The starting design is a 64-residue minibinder that lays two helices across the strands and loops of its target, bacterial 5-carboxymethyl-2-hydroxymuconate isomerase.

Target sequence: MPHIVLENINSTKAAFDAVQPFANKIDGGILKVVDKYINASEQSALIESLAIENGVNQNFFVQLSQKKSSLTVRLFPLTDPEKTNGVKLIMATIAKQIKNTDSTIEYGKNNLEDFLIH

Starting design: MTDDERWRALSERLAKDEEAQLDRYERAARGEYDGIPRDVAARKAAYVRENLAEAREYLEGRRQ

Folding the sequences together gives this model.
Amino acid sequence: MPHIVLENINSTKAAFDAVQPFANKIDGGILKVVDKYINASEQSALIESLAIENGVNQNFFVQLSQKKSSLTVRLFPLTDPEKTNGVKLIMATIAKQIKNTDSTIEYGKNNLEDFLIH
Amino acid sequence: MTDDERWRALSERLAKDEEAQLDRYERAARGEYDGIPRDVAARKAAYVRENLAEAREYLEGRRQ
């Protein structure tokens, strides 16, 4: 399963706030964050995502999960997309938006090294 | 709408979609109107059930 850990995260709410909708054109399609959702306790956040790649549309959710100061960006289990380059790039873009909020945030464990945005 | 109302509406939508997917695989596992071998469909249904349980915990906002 694709995942990116961010270290030195203050709160899930702060990370949620940093995520902004976008529509990025790519060769043969578009990669989007459409909307975002957070629960009342501010412990769970879901990022509504859309990858359009050569006529194939994939709607899925990215979940933000925090344990102590480590926040994991991963795919929500109920939406199981094909793990295309576009899906991975959406995840990396979300992680970069969060990382951009604080210079102390660093990439940790991940299996998306080739997609990370520095 | 409030963040909580949006979250509850999303949770209801996702639960409904997952129930439909599970129903399709369970019917295929019983040999009803699907080209998938029954044992393959049964394994897929079990996988979906496991994902549903994990997802429900997350949607409930379990604290760490």

On the binder's first helix, R6 pairs with target D35, while W7 rests against the stretch from target Y37 to L46. On the second, Y58 sits among target S44, L46, Q63 and F76, and E54 pairs with target R74. All structures and outcomes here are computed, so experiments might show something different. Each trial mutates the incumbent, the best design so far.

Trial 1. Does the pair of binder mutations R6E and Y58H help, hurt or make no difference?

Result: It hurts predicted binding badly. The variant cannot be placed reliably, so its contacts are unknown. Glutamate may repel target D35, and histidine may miss tyrosine's hydrogen bonds to the backbone of target A45 and L64.

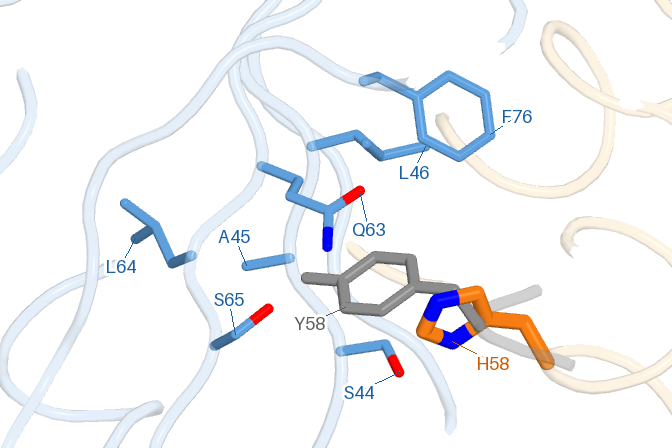
Y58H laid onto the earlier pose near target A45 and L64, with the old side chain gray, the new one orange and target residues blue. Only one of the repeated predictions is pictured each time, with dashes for its possible hydrogen bonds; the discussion ignores those that don't recur across predictions.

Trial 2. True or false: D3N with E18F costs the binder some binding.

Result: False; it gains predicted binding and becomes the incumbent. Binder N3 touches target I38 as aspartate does, while F18 extends that position's contact from target L78 to F76 and T79. Either first-helix mutation could be responsible.

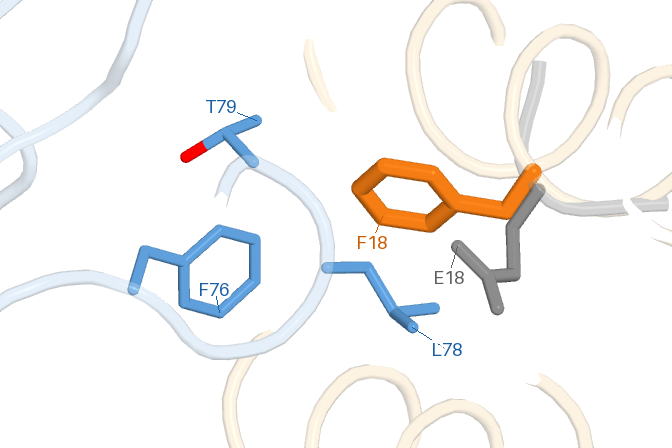
E18F beside target F76, L78 and T79.

Trial 3. Do F18L and Y58H leave binding unchanged?

Result: No, modelled binding falls steeply. Binder L18 reaches only target L78. Histidine hydrogen-bonds to target Q63 and R74 but gives up tyrosine's backbone bonds and its packing against target S44, L46 and F76, probably a poor exchange.

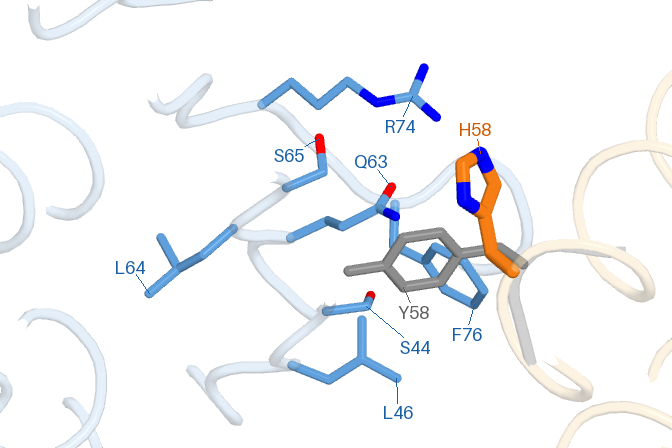
Y58H among target L46, Q63, R74 and F76.

Trial 4. How would you describe the impact of R6I with W7L?

Result: Strongly negative, by prediction. No dependable pose emerges. Isoleucine cannot form arginine's salt bridge to target D35, and leucine presumably covers less of the surface around target Y37 than tryptophan's broad rings.

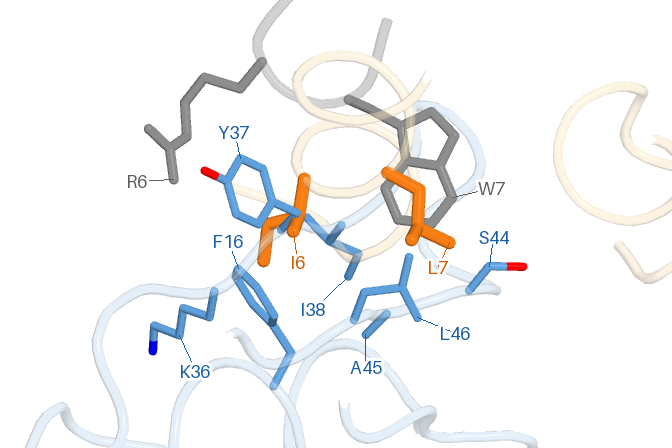
R6I and W7L laid onto the earlier pose near target K36, Y37 and L46.

Trial 5. True or false: V48R with Q64Y boosts affinity.

Result: False; predicted affinity stays about level, and the incumbent remains. Arginine trades valine's slight touch on target L78 for a salt bridge to D80, and the terminal tyrosine adds hydrogen bonds to target Q43 and Q66. Losses elsewhere, including binder Y47's hydrogen bond to target D80, may offset these gains.

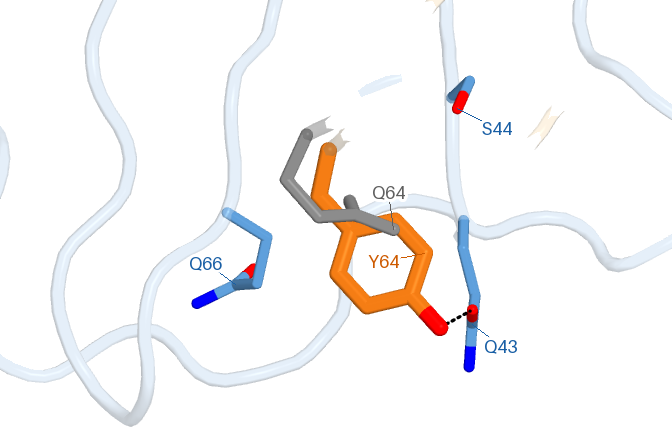
Q64Y beside target Q43, S44 and Q66.

Trial 6. Can you tell whether R6S with Y58L improves or worsens binding?

Result: It greatly worsens computed binding. Serine still touches target Y37, and leucine target L46, Q63 and F76, but the salt bridge to target D35 and the hydrogen bonds to the K36, A45 and L64 backbone disappear. Packing alone seems a poor substitute for these polar anchors.

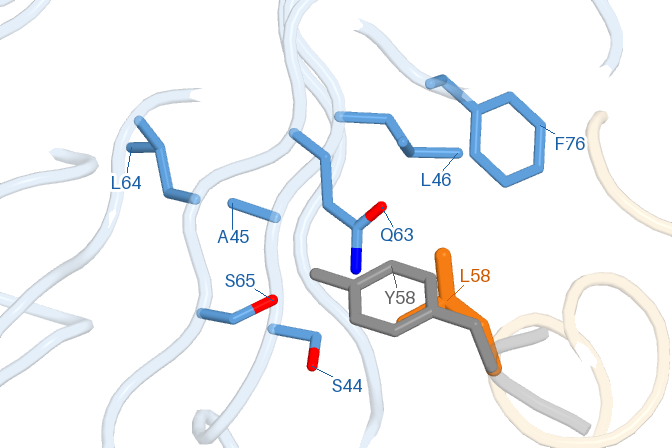
Y58L among target L46, Q63, L64 and F76.

Trial 7. How do A15I and A55G rate together: helpful, harmful or neutral?

Result: Helpful to predicted binding, giving a new incumbent. Isoleucine brushes target L78, where alanine has no steady contact, while glycine loosens the second helix's contact with target F76 and L78. Shifting bulk between the helices may suit this target loop, but the contacts do not explain the gain.

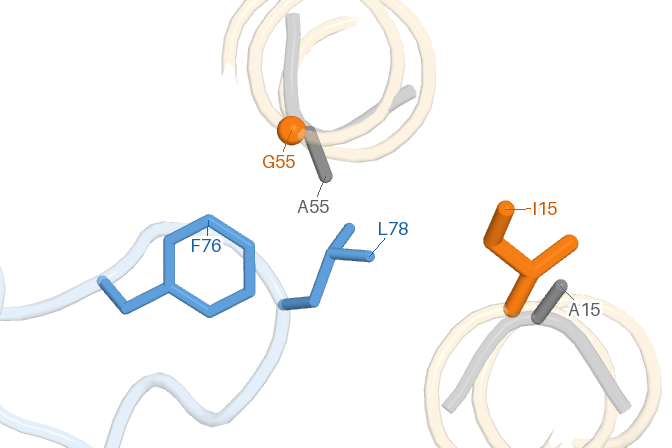
A15I and A55G near target F76 and L78.

Trial 8. True or false: L14F with L59I sacrifices some binding.

Result: True, some predicted binding is lost. Phenylalanine keeps target F61 and F76 and adds L78 and T79, while isoleucine stays against F76. However, binder L10 loses target L46 and binder L52 loses target L78, suggesting that the new shapes disturb their neighbors.

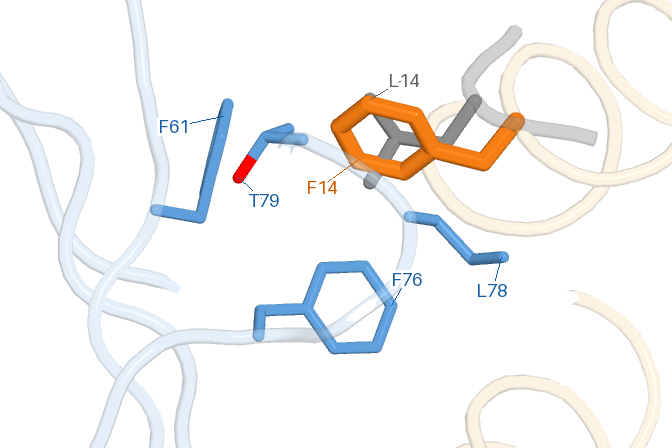
L14F against target F61, F76, L78 and T79.

Trial 9. Is binding the same after I15L and L59F?

Result: No, it is predicted to drop. Binder L15 still only grazes target L78, and binder F59 adds target L46 to its F76 contact. The ring may crowd the interface, since binder L14 leaves target F76 and binder E54 loses its salt bridge to target R74.

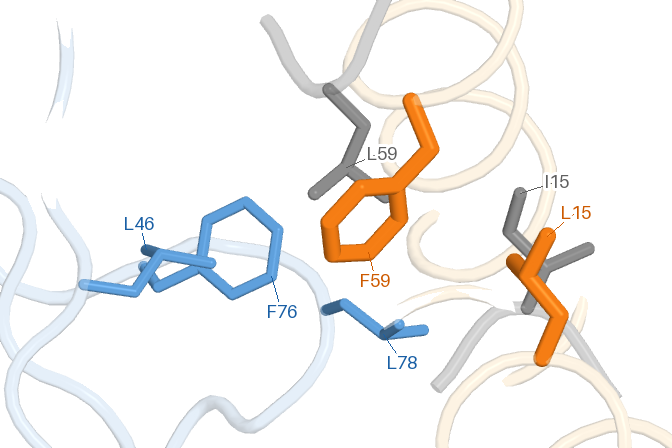
I15L and L59F near target L46, F76 and L78.

Trial 10. What effect would you expect from W7F with D39G?

Result: A negligible one in the model, so the incumbent stays. Phenylalanine keeps tryptophan's contacts except target A45, suggesting that a smaller nonpolar ring can serve. Binder position 39 has no lasting target contact before or after.

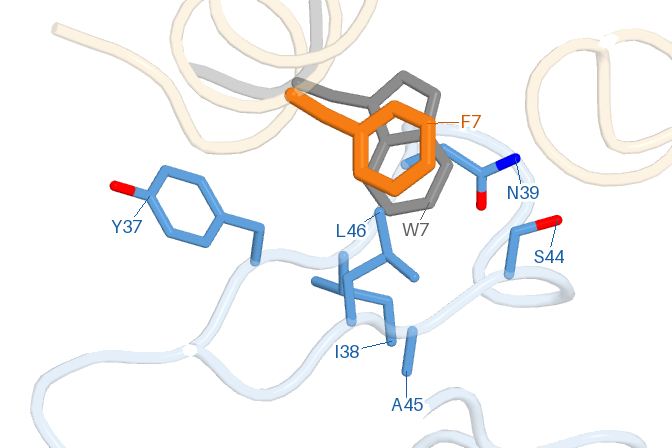
W7F beside target Y37, A45 and L46.

Trial 11. True or false: L14Y with N51L raises affinity.

Result: False; predicted affinity falls sharply, and the pose is uncertain. Tyrosine may force bulk and a hydroxyl against nonpolar target F61 and F76, while leucine's side chain cannot replace asparagine's hydrogen bond to the target P77 backbone.

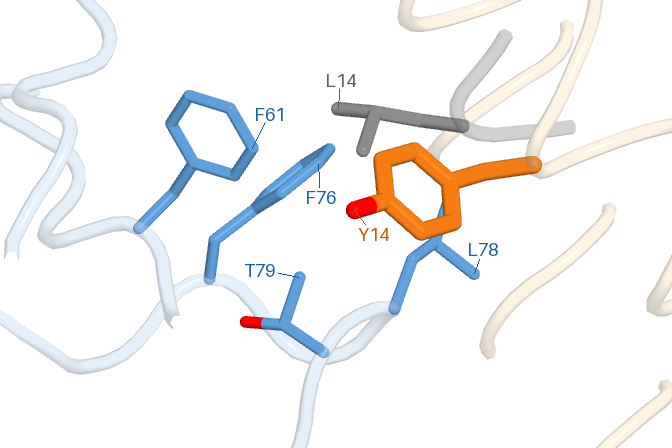
L14Y near target F61, F76, L78 and T79.

Trial 12. Do N51F and L52R improve binding or worsen it?

Result: They worsen modelled binding. Phenylalanine stays against target P77 without asparagine's hydrogen bond, and arginine only skims target L78, a nonpolar partner that probably suits leucine better. Salt bridges gained elsewhere, to target E48 and E82, apparently do not compensate.

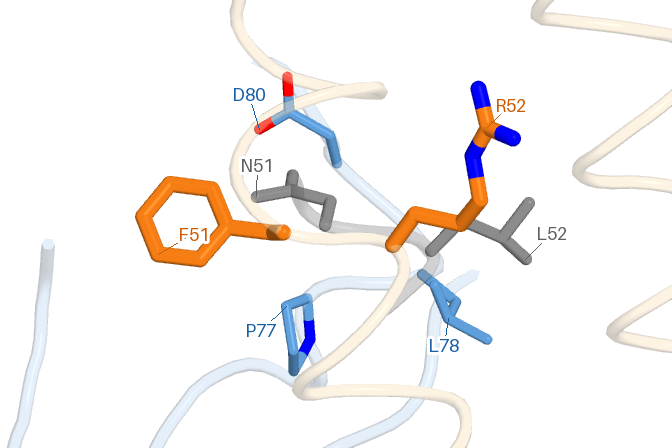
N51F and L52R beside target P77, L78 and D80.

Trial 13. Is F18E with R63Q helpful, harmful or neutral?

Result: Helpful to predicted binding, and this variant becomes the incumbent. Binder position 18 touches target L78 either way, and binder position 63 still just brushes target S44. Binder Q64 gains contact with target Q43, but the contacts offer no clear explanation. Glutamate's return cautions against crediting phenylalanine for trial 2.

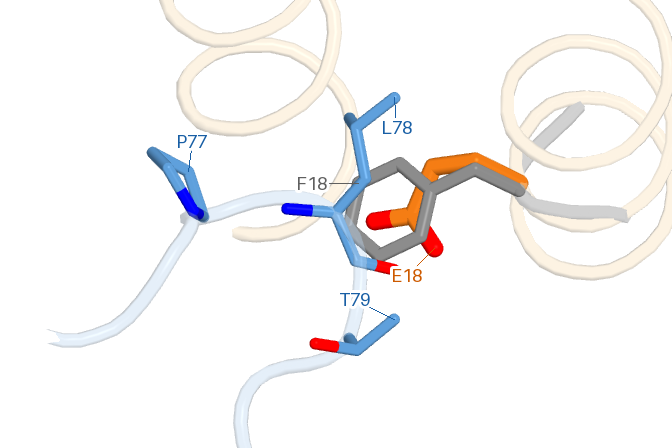
F18E near target P77, L78 and T79.

Trial 14. True or false: W7Y with V48S weakens binding.

Result: True, computed binding declines. Tyrosine keeps the same partners as phenylalanine in trial 10, and binder position 48 has no steady contact either way. Binder L52 slips off target L78. The ring's hydroxyl or the serine in the second helix could be at fault.

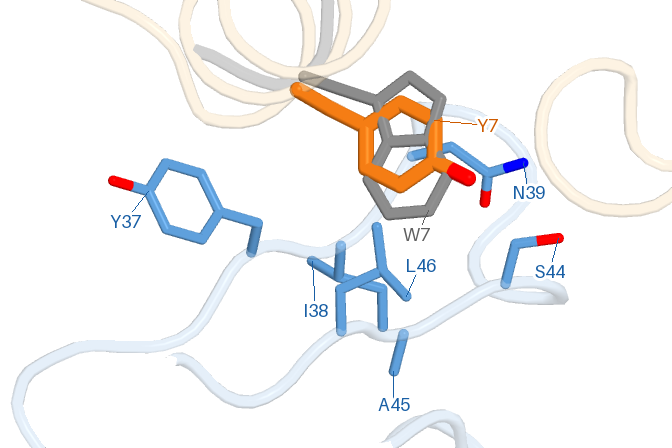
W7Y beside target Y37, N39 and L46.

Trial 15. Do Y47Q and Q64T leave binding unchanged?

Result: Yes, predicted binding is about the same, and the incumbent is kept. Glutamine loses tyrosine's hold on target D80. Threonine leaves target Q43 but adds a backbone hydrogen bond to target R74. These peripheral contacts may balance out or simply matter little.

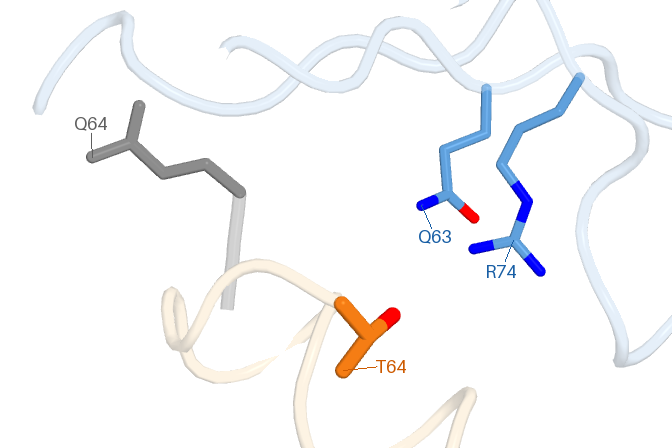
Q64T near target Q63 and R74, with the old binder laid onto the new pose.

Trial 16. How would you describe the impact of E54R with Y58D?

Result: Very negative for predicted binding. The salt bridge to target R74 moves from binder position 54 to 58, but aspartate loses tyrosine's backbone bonds and its contact with target S44 and L46. The relocated charge pair apparently cannot make up for that.

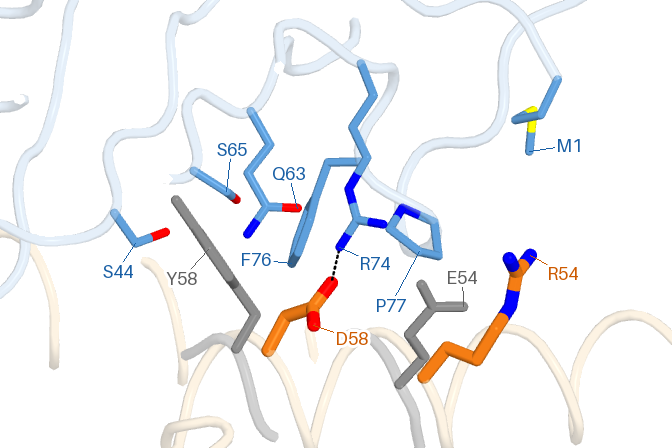
E54R and Y58D among target Q63, R74, F76 and P77.

Trial 17. True or false: W7L with E54V strengthens binding.

Result: False; expected binding is far weaker. Leucine retains only target Y37 and N39 from tryptophan's wide footprint, and valine touches target P77 but cannot pair with R74. Both losses plausibly contribute.

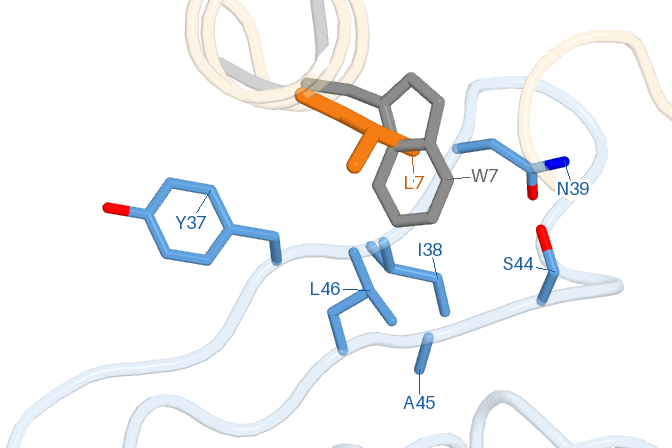
W7L beside target Y37, N39 and L46.

The best design overall is the incumbent from trial 13. It carries D3N, A15I, A55G and R63Q, and is predicted to be far better than the start, with a confidently modelled interface.

Final design: MTNDERWRALSERLIKDEEAQLDRYERAARGEYDGIPRDVAARKAAYVRENLAEGREYLEGRQQ

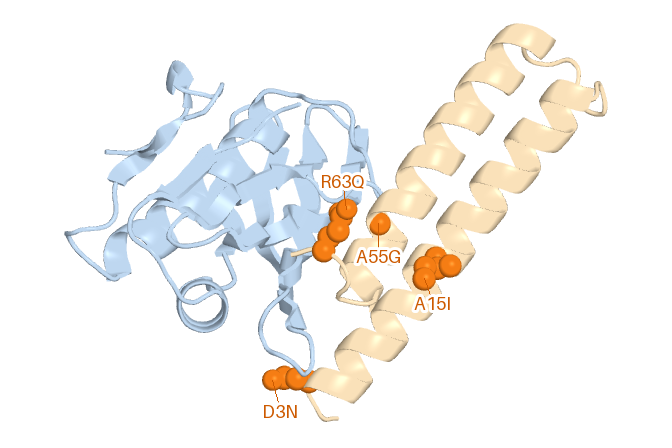
The final complex, with the target pale blue, the binder pale orange and side chains that differ from the start as orange spheres.

Because the mutations come in pairs, what this target wants at each position is an inference. On the binder's first helix, the predictions favor arginine at 6 to pair with target D35, and tryptophan or phenylalanine at 7 to cover the surface around target Y37 and L46. On the second, they favor tyrosine at 58, which combines ring packing with hydrogen bonds to the target backbone, supported by glutamate at 54 for target R74 and asparagine at 51 beside target P77.

Around target F61, F76 and L78, they favor leucines at binder positions 14, 52 and 59, along with isoleucine at 15 paired with glycine at 55. They argue against replacing binder R6 or Y58, shrinking W7 to leucine, or adding aromatic bulk at 14, 51 or 59, even where the larger side chain touches more of the target.